# Reading a Nanobody Interface on an SCP2 Domain, Swap by Swap

The surface covered here is mostly helical. Greasy methionine, leucine and isoleucine side chains form its middle, with lysine, glutamine and aspartate among them and a strand and loop at one edge. It belongs to the SCP2 domain-containing protein from Oceanospirillales, and the binder is a nanobody, a single antibody domain that makes contact mainly through three loops, CDR1 to CDR3.

Target sequence: MKFRLLLIGLGFLMKRASSNNPAFIKKLEGKDMSFEISSDDGVCRAFRVKDNKVSSSGGQAKDPEFCLRFNTAEEGFKALTAKNAQLAFMKGIQDKTIRVEGNPMSLMWFQGIAGMVVPKKKKKKKKEAA

Starting nanobody sequence: QVQLVESGGGLVQPGGSLRLSCAASGSVSSIFLMGWYRQAPGEQRESVASMASDGGTDYADSVKGRFTISRDNAKNTVALQMNSLKPEDTAVYYCHALVALRHRFEVYWGQGTQVTVSS

Predicted structure:
Amino acid sequence: MKFRLLLIGLGFLMKRASSNNPAFIKKLEGKDMSFEISSDDGVCRAFRVKDNKVSSSGGQAKDPEFCLRFNTAEEGFKALTAKNAQLAFMKGIQDKTIRVEGNPMSLMWFQGIAGMVVPKKKKKKKKEAA
Amino acid sequence: QVQLVESGGGLVQPGGSLRLSCAASGSVSSIFLMGWYRQAPGEQRESVASMASDGGTDYADSVKGRFTISRDNAKNTVALQMNSLKPEDTAVYYCHALVALRHRFEVYWGQGTQVTVSS
């Protein structure tokens, strides 16, 4: 459940940013493509990029430029919400718990735009006792 | 293409220290993860320490607090400081790099360097 909701939320945030965030819109320029994020245990969401906008829907993408696949929804949730998402993705790819179908540069582009819309987790600073 | 050159292995007594180094050359701008695996005789290769291109690190539980991975960004070199070495750390240590190629990710490996911890 958490992973399905996370992907729905990601789609909403990207759709909103494509309407009101010029830096995000600049990253969409020239793209006319779909991509898919899924887990083997049944979560699947399609994303469509066209005319400097992002939309998403449940289910498989048509002719996706890349697919990002996780062995389980729990692993997908952990990777996308990790304190260091790049490290989590690269370790997962090396260990074959995360599979990327298509161009690796599309994954790097995806991580870039996702980082623009997801509230970034910071390292927790030790709180000094007041 | 990426080439990896390891150095710094050797024989050391229990409780001792070694520093391994791995220098990457070639198409180094495409490297997204570097680190160290090790393989003891008769065992499968296991992850020891890894560092992503943004500086994030991961360690095997068996080495946390004893080993430190570090990076020299100017030289595309990662190092592994190994302190408080135990006989169980005896293995061939392999540097690795995860590289994004045009159509796939690929892992490159160094030749390995022997670390032996024995009295």
């Amino acid at each position: 459940m958490k992973f399905r909701l996370l992907l729905i939320g990601l789609g909403f945030l990207m759709k909103r940013a494509s309407s009101n965030n010029p830096a995000f819109i600049k990253k969409l320029e020239g793209k006319d493509m779909s991509f898919e994020i899924s887990s083997d245990d049944g979560v699947c969401r399609a994303f469509r990029v066209k005319d400097n906008k992002v939309s998403s829907s449940g289910g498989q993408a048509k002719d996706p430029e890349f697919c990002l696949r996780f062995n389980t929804a729990e692993e997908g949730f952990k990777a996308l919400t990790a304190k260091n998402a790049q490290l989590a993705f690269m370790k997962g790819i090396q260990d074959k718990t995360i599979r990327v179908e298509g161009n690796p540069m599309s994954l790097m582009w995806f991580q870039g735009i996702a980082g623009m819309v997801v509230p970034k987790k910071k390292k927790k600073k030790k709180k000094e006792a007041a | 293409q990426v080439q990896l050159v390891e150095s710094g292995g050797g024989l050391v007594q229990p409780g001792g220290s070694l520093r391994l180094s791995c220098a990457a050359s070639g198409s180094v701008s495409s490297i997204f993860l570097m680190g160290w695996y090790r393989q003891a005789p008769g065992e499968q290769r296991e992850s020891v320490a890894s560092m992503a291109s943004d500086g994030g690190t991961d360690y095997a539980d068996s080495v946390k607090g004893r080993f430190t991975i570090s990076r020299d960004n100017a030289k595309n070199t990662v190092a592994l400081q190994m302190n408080s070495l135990k006989p169980e750390d005896t293995a061939v240590y392999y540097c690795h790099a995860l590289v994004a190629l045009r159509h796939r990710f690929e892992v490159y490996w160094g030749q390995g360097t022997q670390v032996t911890v024995s009295s």

Numbering runs sequentially along each chain. Everything below, structures and outcomes alike, is computed by a structural model: plausible, but not tested in the laboratory.

In the starting model, the binder's Phe32 and Leu33 (CDR1) and Leu98 and Phe105 (CDR3) lie over the target's Met90 and its neighbours. Phe105 also reaches the target's Val100, Pro104 and Leu107. Around this greasy core, the binder's Ser53 hydrogen-bonds to the target's Gln86, its Asp58 forms a salt bridge with Lys91, and its His96 hydrogen-bonds to Gln94. Each variant below is compared with the parent, the best design so far.

## 1. Val99Ala with Leu101Gly

What happens when two greasy CDR3 side chains are trimmed, one to a methyl group and the other to a bare hydrogen?

Prediction: the variant outperforms the parent in silico, and both swaps are carried forward. The contacts don't explain why. Residue 99 has no lasting contact with the target before or after, and residue 101 only grazes the target's Pro104 in both models. The binder's Tyr37 even loses a hydrogen bond to Gln94. The gain belongs to the pair, since neither swap is modelled alone.

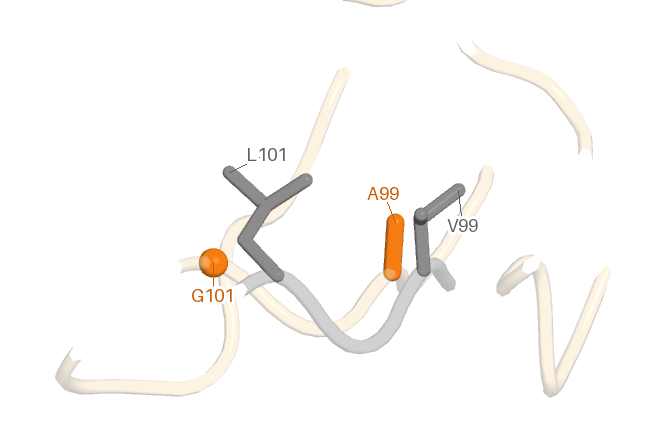
Close-up of Val99Ala and Leu101Gly, old side chains gray and new ones orange; no target residue (blue) is close enough to be drawn. The close-ups each come from a single predicted structure, whose polar contacts are dashed; the text goes by what most predictions agree on, which may be fewer bonds.

## 2. Leu33Ile

Leucine and isoleucine have the same atoms in a different arrangement. Does CDR1 position 33 notice the difference?

Prediction: it does, and the modelled interface deteriorates greatly, so the parent stays. In the parent, Leu33 nestles against the target's Met90, Lys91 and Gln94. The variant has no reliably modelled placement, so its new contacts can't be read. Size and greasiness barely change, so the likely issue is shape: isoleucine branches closer to the backbone.

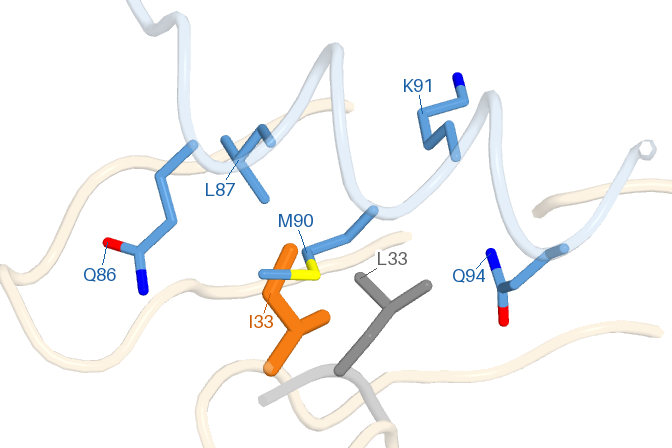
Close-up of Leu33Ile, with the target's Gln86, Leu87, Met90, Lys91 and Gln94.

## 3. Arg104His with Phe105Leu

Can CDR3 exchange a long charged side chain for a shorter ring, and the neighbouring aromatic ring for a leucine?

Prediction: this variant underperforms the parent by a wide margin in silico, and is dropped. Arg104 has only light contact with the target's Gly102 and Pro104, whereas Phe105 spreads over Met90, Ile93, Val100, Pro104 and Leu107. Losing that broad aromatic surface is a plausible cause, but the two swaps arrive together and the variant's pose is too uncertain to show what replaces it.

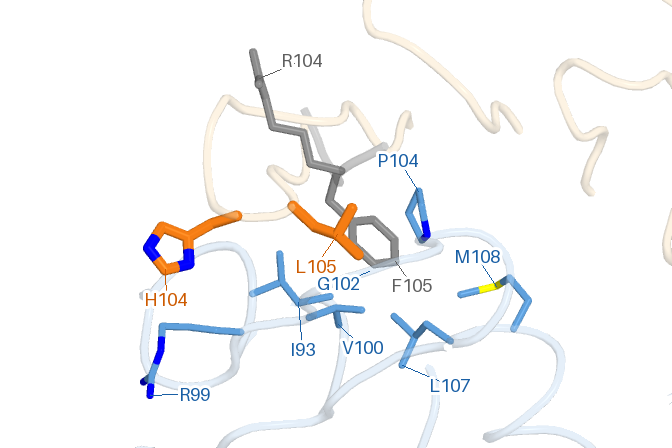
Close-up of Phe105Leu and Arg104His, with the target's Ile93, Arg99, Val100, Gly102, Pro104, Leu107 and Met108.

## 4. Ser53Pro with Val107Phe

What if CDR2 loses a small polar side chain to a rigid proline while CDR3 gains a large ring?

Prediction: the modelled interface deteriorates sharply, and the parent is kept. Ser53 hydrogen-bonds to the target's Gln86; Pro53 has no lasting contact. Meanwhile Phe107 touches more than Val107 did, adding Ile93 and Lys96 to Gln94. The extra contact evidently doesn't rescue the pair. The lost hydrogen bond may matter, though the share of each swap is unknown.

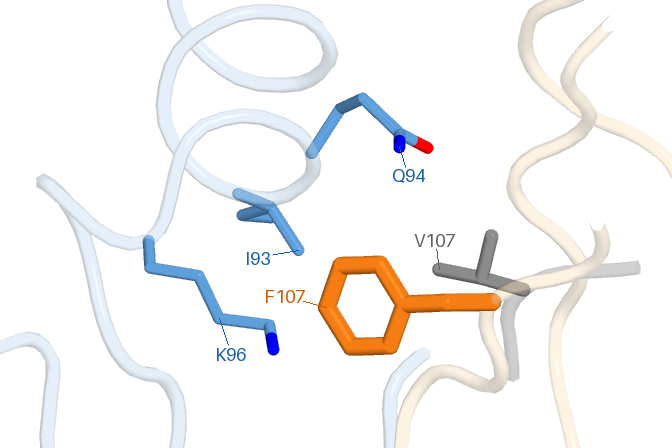
Close-up of Val107Phe, with the target's Ile93, Gln94 and Lys96.

## 5. Leu33Val with Ser53Asn

Here CDR1 receives a shorter greasy side chain and CDR2 a larger polar one. Is the chemistry similar enough?

Prediction: no; the variant falls far behind the parent in silico, which remains the reference. Leu33 covers the target's Met90, Lys91 and Gln94, and Ser53 hydrogen-bonds to Gln86. Neither new side chain can be placed with confidence. Valine's smaller size probably fills less of the space beside Met90, but asparagine could equally be at fault.

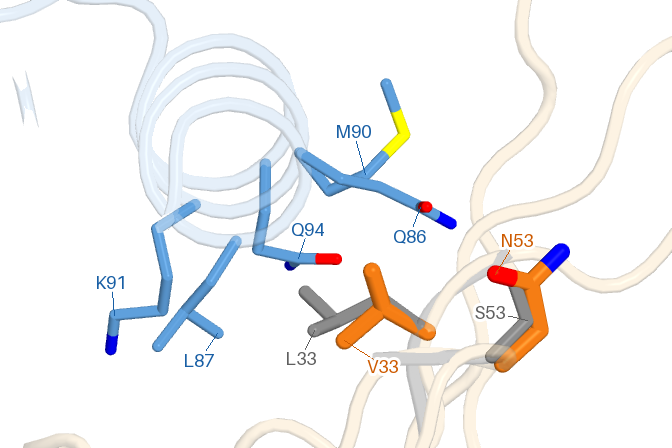
Close-up of Leu33Val and Ser53Asn laid onto the parent's pose, with the target's Gln86, Leu87, Met90, Lys91 and Gln94.

## 6. Arg104Leu with Val107Asn

How does CDR3 fare when a charged residue turns greasy and a greasy one turns polar?

Prediction: the variant underperforms the parent in silico, plainly though not drastically, and isn't carried forward. Leu104 keeps a slight touch on the target's Pro104 but loses the one on Gly102. Asn107 still lies against Gln94, as Val107 did, and the binder's Phe32 gains contact with Met105. These contacts look about as good as before, so they don't account for the decline.

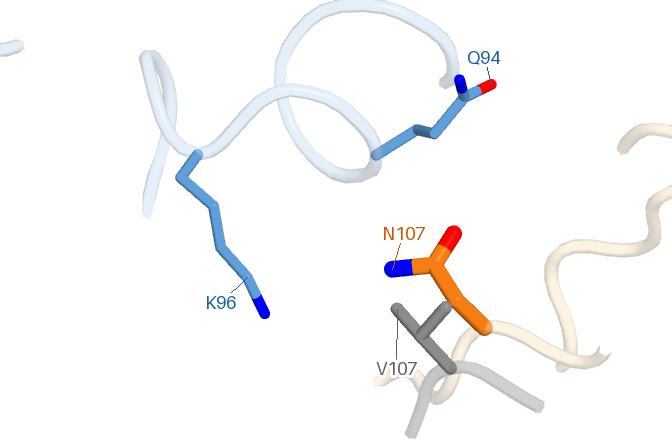
Close-up of Val107Asn, with the target's Gln94 and Lys96.

## 7. Phe32Leu with Phe105Pro

Two aromatic rings, one in CDR1 and one in CDR3, give way to leucine and proline. Can the interface do without them?

Prediction: apparently not, as the modelled interface worsens dramatically and the parent stands. Phe32 sits against the target's Met90 and Met108, while Phe105 spans Met90, Ile93, Val100, Pro104 and Leu107. The variant yields no trustworthy pose. Removing both rings probably strips away much greasy contact, but this pair can't say which loss hurts more.

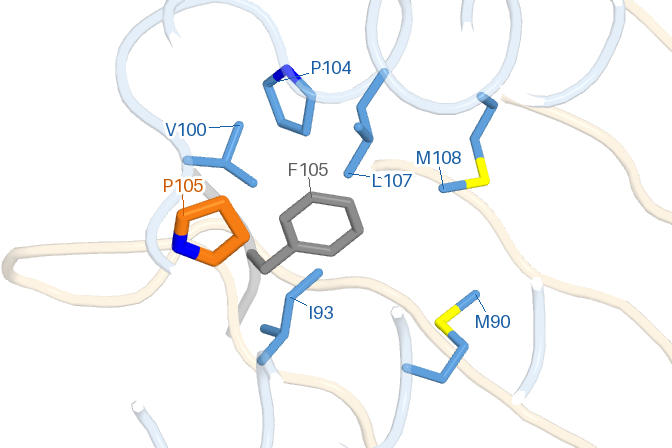
Close-up of Phe105Pro, with the target's Met90, Ile93, Val100, Pro104, Leu107 and Met108.

## 8. Met34Ser with Asp58Leu

CDR1 takes on a small polar residue, and CDR2 trades a negative charge for a greasy side chain. Is the charge needed?

Prediction: the variant outperforms the parent in silico and becomes the new parent. Residue 34 has no lasting target contact in either model. Asp58 contacts Leu87 and Lys91 and forms a salt bridge with the latter; Leu58 gives up the salt bridge and Leu87 but still rests on Lys91. Elsewhere, the binder's Phe32 reaches Met105 and its Tyr37 hydrogen-bonds to Lys91. Those gains may offset the lost charge pairing, though the credit can't be divided between the swaps.

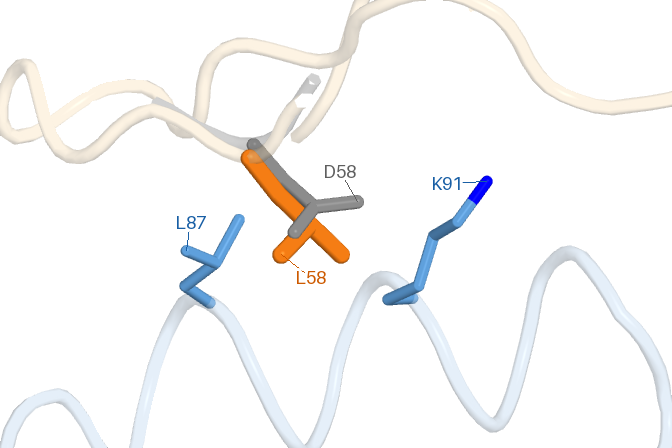
Close-up of Asp58Leu, with the target's Leu87 and Lys91.

## 9. Leu33Asp with Asp54Tyr

Would a negative charge suit CDR1 position 33 if CDR2 gave up one of its own for an aromatic ring?

Prediction: the variant does far worse than the parent in silico, so neither swap is kept. Leu33 lies against the target's Met90, Lys91 and Gln94, and Asp54 against Gln86. No dependable pose shows what follows. A charged aspartate is likely a poor match for greasy Met90, even with Lys91 nearby, but the tyrosine's part remains open.

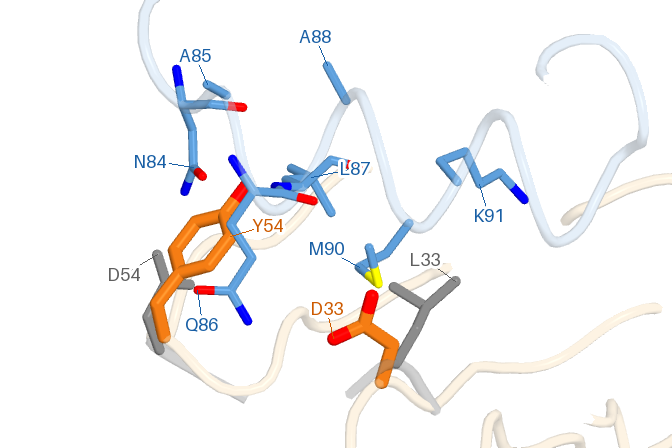
Close-up of Leu33Asp and Asp54Tyr laid onto the parent's pose, with the target's Asn84, Ala85, Gln86, Leu87, Ala88, Met90 and Lys91.

## 10. Phe105Leu

This swap appeared earlier beside Arg104His. What does it do alone, in the improved parent?

Prediction: the modelled interface deteriorates severely again, and the parent is unchanged. Phe105 now touches the target's Met90, Ile93, Val100, Pro104, Leu107 and Met108, and the leucine variant has no settled pose to compare. With no partner to blame, the loss falls on this swap. Leucine is greasy too, so the inference is that the site needs the larger, flat aromatic ring.

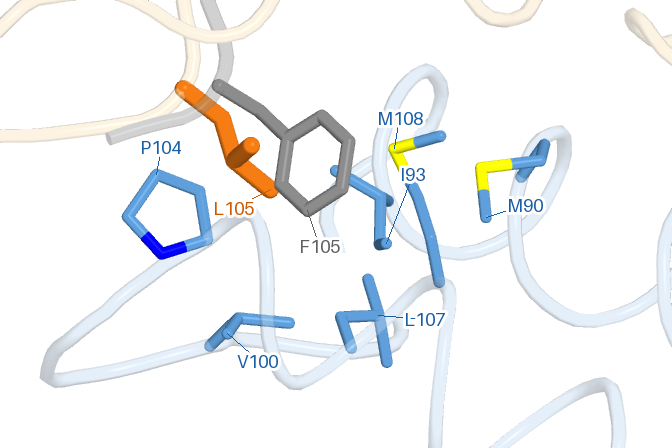
Close-up of Phe105Leu, with the target's Met90, Ile93, Val100, Pro104, Leu107 and Met108.

## 11. His96Tyr

At the start of CDR3, one aromatic side chain replaces another, larger one. Does position 96 benefit?

Prediction: yes, the modelled interface improves, and the swap joins the parent. His96 both hydrogen-bonds to the target's Gln94 and lies against it; Tyr96 keeps only the second contact. The binder's Tyr37 also loses its hydrogen bond to Lys91. So the gain comes despite fewer polar contacts. Tyrosine's larger ring may simply cover Gln94 better, and as a lone swap it earns the credit.

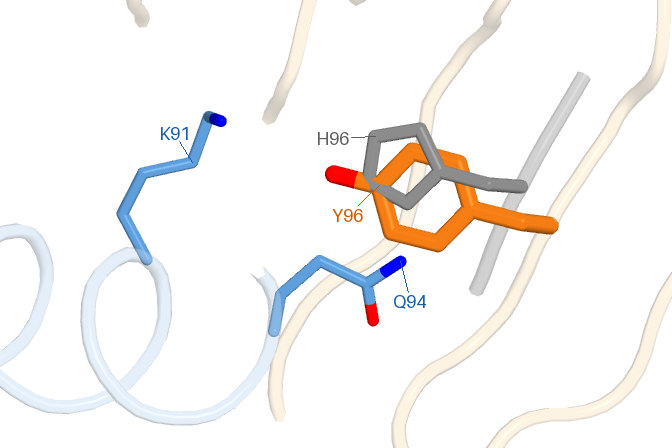
Close-up of His96Tyr, with the target's Lys91 and Gln94.

## 12. Ser53Ala with Phe105Tyr

Each swap changes little more than one hydroxyl group: CDR2 loses one and CDR3 gains one. Is that tolerated?

Prediction: the variant underperforms heavily in silico, leaving the parent in place. Ser53 hydrogen-bonds to the target's Gln86, which alanine's side chain cannot do. Phe105 sits among Met90, Ile93, Val100, Pro104 and Leu107, where tyrosine would bring a polar group into greasy surroundings. Either change could be responsible, and the variant's placement is too unsure to decide.

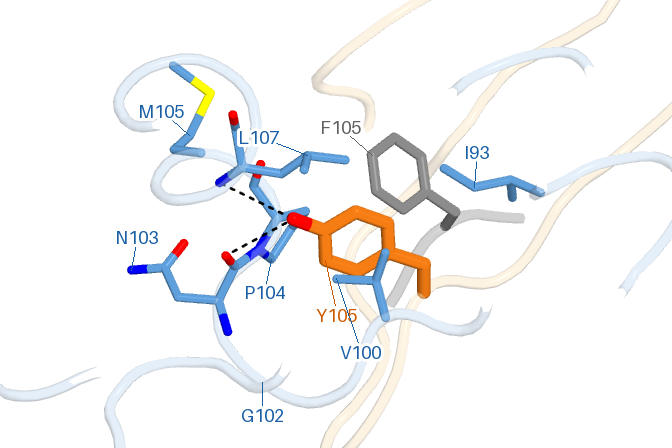
Close-up of Phe105Tyr, with the target's Ile93, Val100, Gly102, Asn103, Pro104, Met105 and Leu107.

## 13. Phe32Val with His103Val

Can valine stand in for an aromatic ring in CDR1 and a histidine in CDR3?

Prediction: the modelled interface deteriorates greatly, and the parent holds. Phe32 contacts the target's Met90, Met105 and Met108; Val32 keeps the first and last but loses Met105. Residue 103 brushes Gly102 and Pro104 either way. The smaller side chain at 32 covers less of the methionine patch, a likely but unisolated cause.

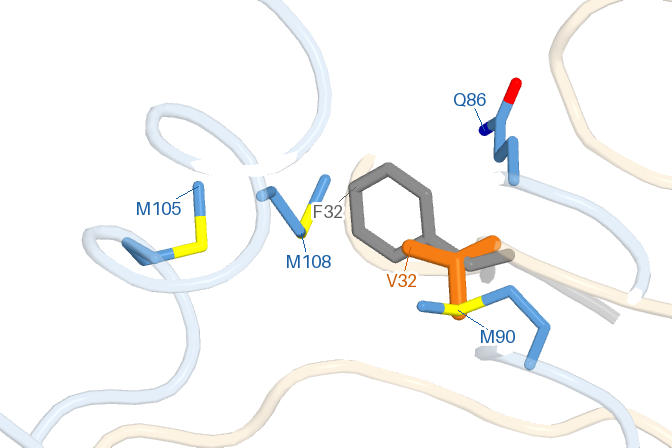
Close-up of Phe32Val, with the target's Gln86, Met90, Met105 and Met108.

## 14. Arg102Tyr with Val107His

CDR3 loses a positive charge at one position and gains a polar ring at another. Where does that leave the design?

Prediction: level with the parent in silico, so the parent is retained. Residue 102 makes only slight contact with the target's Asn103 and Pro104 in both models. His107 stays against Gln94, as Val107 did, and adds a hydrogen bond to it, while the binder's Tyr37 loses its own bond to Gln94. One polar contact may roughly pay for the other.

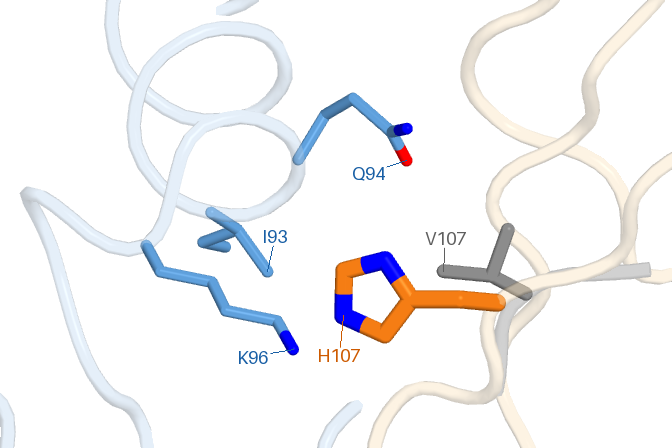
Close-up of Val107His, with the target's Ile93, Gln94 and Lys96.

## 15. Gly56Met with Leu58Glu

CDR2 gains a bulky side chain where it had none, and a negative charge returns to position 58. Does Lys91 welcome it?

Prediction: the variant falls far short of the parent in silico and is set aside. Gly56 lightly touches the target's Asn84 and Leu87, and Leu58 rests on Lys91. The new pose is unreliable, so no salt bridge can be claimed. An opposite charge near Lys91 is evidently not enough to save this pair; methionine's added bulk beside Asn84 and Leu87 may also be a problem.

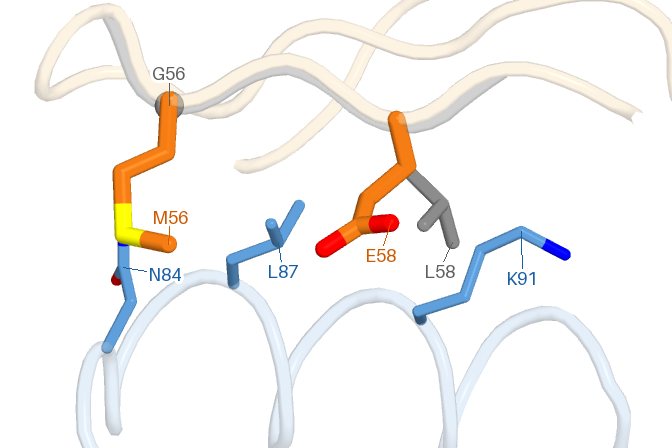
Close-up of Leu58Glu and Gly56Met laid onto the parent's pose, with the target's Asn84, Leu87 and Lys91.

## 16. Asp54Glu with Ala100Asp

One swap lengthens an acid in CDR2, and the other places a new acid in CDR3. Are they acceptable?

Prediction: the modelled interface suffers a large decline, and the parent remains. Asp54 lies against the target's Gln86, and Ala100 lightly touches Pro104 and Met105. No firm pose emerges for the variant. A charge facing Pro104 and Met105 is probably unfavourable, but glutamate's extra length may contribute as well.

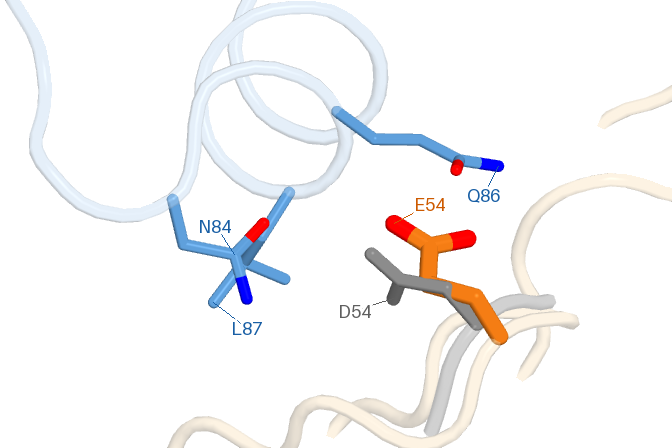
Close-up of Asp54Glu laid onto the parent's pose, with the target's Asn84, Gln86 and Leu87.

## 17. Leu98Ile with His103Tyr

Leucine again becomes isoleucine, this time in CDR3, while a nearby histidine becomes tyrosine. Is position 98 more forgiving than 33?

Prediction: the variant trails the parent by a large margin in silico, so the parent stands. Leu98 contacts the target's Met90 and Ile93; Ile98 keeps Met90 but exchanges Ile93 for Gln94. The binder's Leu33 and Val107 both lose contact with Gln94, though Phe105 gains Met108. Residue 103 grazes Gly102 and Pro104 throughout. The changed shape at 98 may disturb its neighbours, but the pairing leaves doubt.

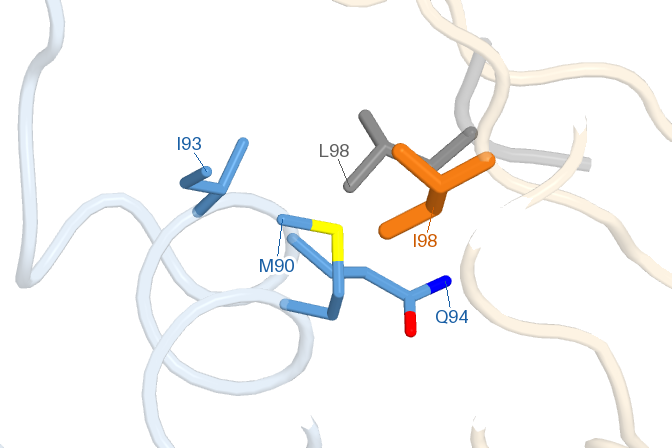
Close-up of Leu98Ile, with the target's Met90, Ile93 and Gln94.

## The best design

The overall best is the variant from trial 11, which carries Val99Ala, Leu101Gly, Met34Ser, Asp58Leu and His96Tyr. It outperforms the starting design by a large margin in silico, and its interface is modelled with confidence.

Final nanobody sequence: QVQLVESGGGLVQPGGSLRLSCAASGSVSSIFLSGWYRQAPGEQRESVASMASDGGTLYADSVKGRFTISRDNAKNTVALQMNSLKPEDTAVYYCYALAAGRHRFEVYWGQGTQVTVSS

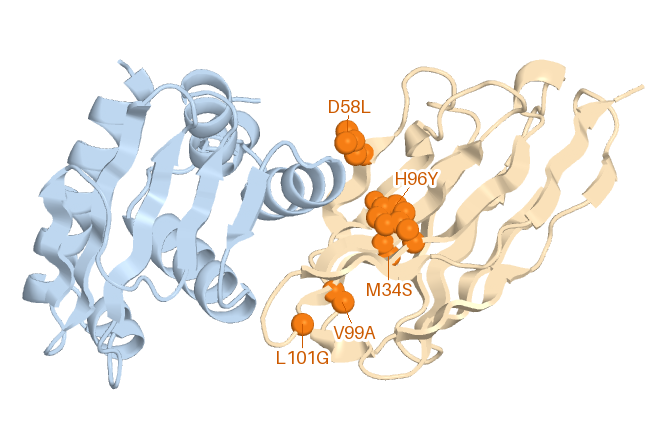
The whole final complex, target pale blue and binder pale orange, with the side chains that differ from the start as orange spheres.

## What this target wants from a binder

The predictions favor a greasy core built around the target's Met90. The clearest requirements are Phe105, where leucine alone is strongly disfavored, and Leu33, where even isoleucine alone is. Proline or tyrosine at 105, and valine or aspartate at 33, also accompany large losses, though always with a second swap. Phe32 and Leu98 look important too: keep an aromatic ring at the first and leucine at the second, with less certainty because their replacements were never modelled alone.

Around the core, tyrosine at 96 is favored over histidine against Gln94. Leucine at 58 appears to suit Lys91 despite the lost salt bridge, although it arrived with Met34Ser. Ser53 and Asp54, both facing Gln86, are best left alone: every variant that changes either does much worse, always in company.

Position 107 seems more flexible, since histidine there, paired with Arg102Tyr, costs nothing overall. The predictions advise against trimming the core's large side chains, placing charge against its greasy surface, or assuming that an added contact or salt bridge must improve predicted binding.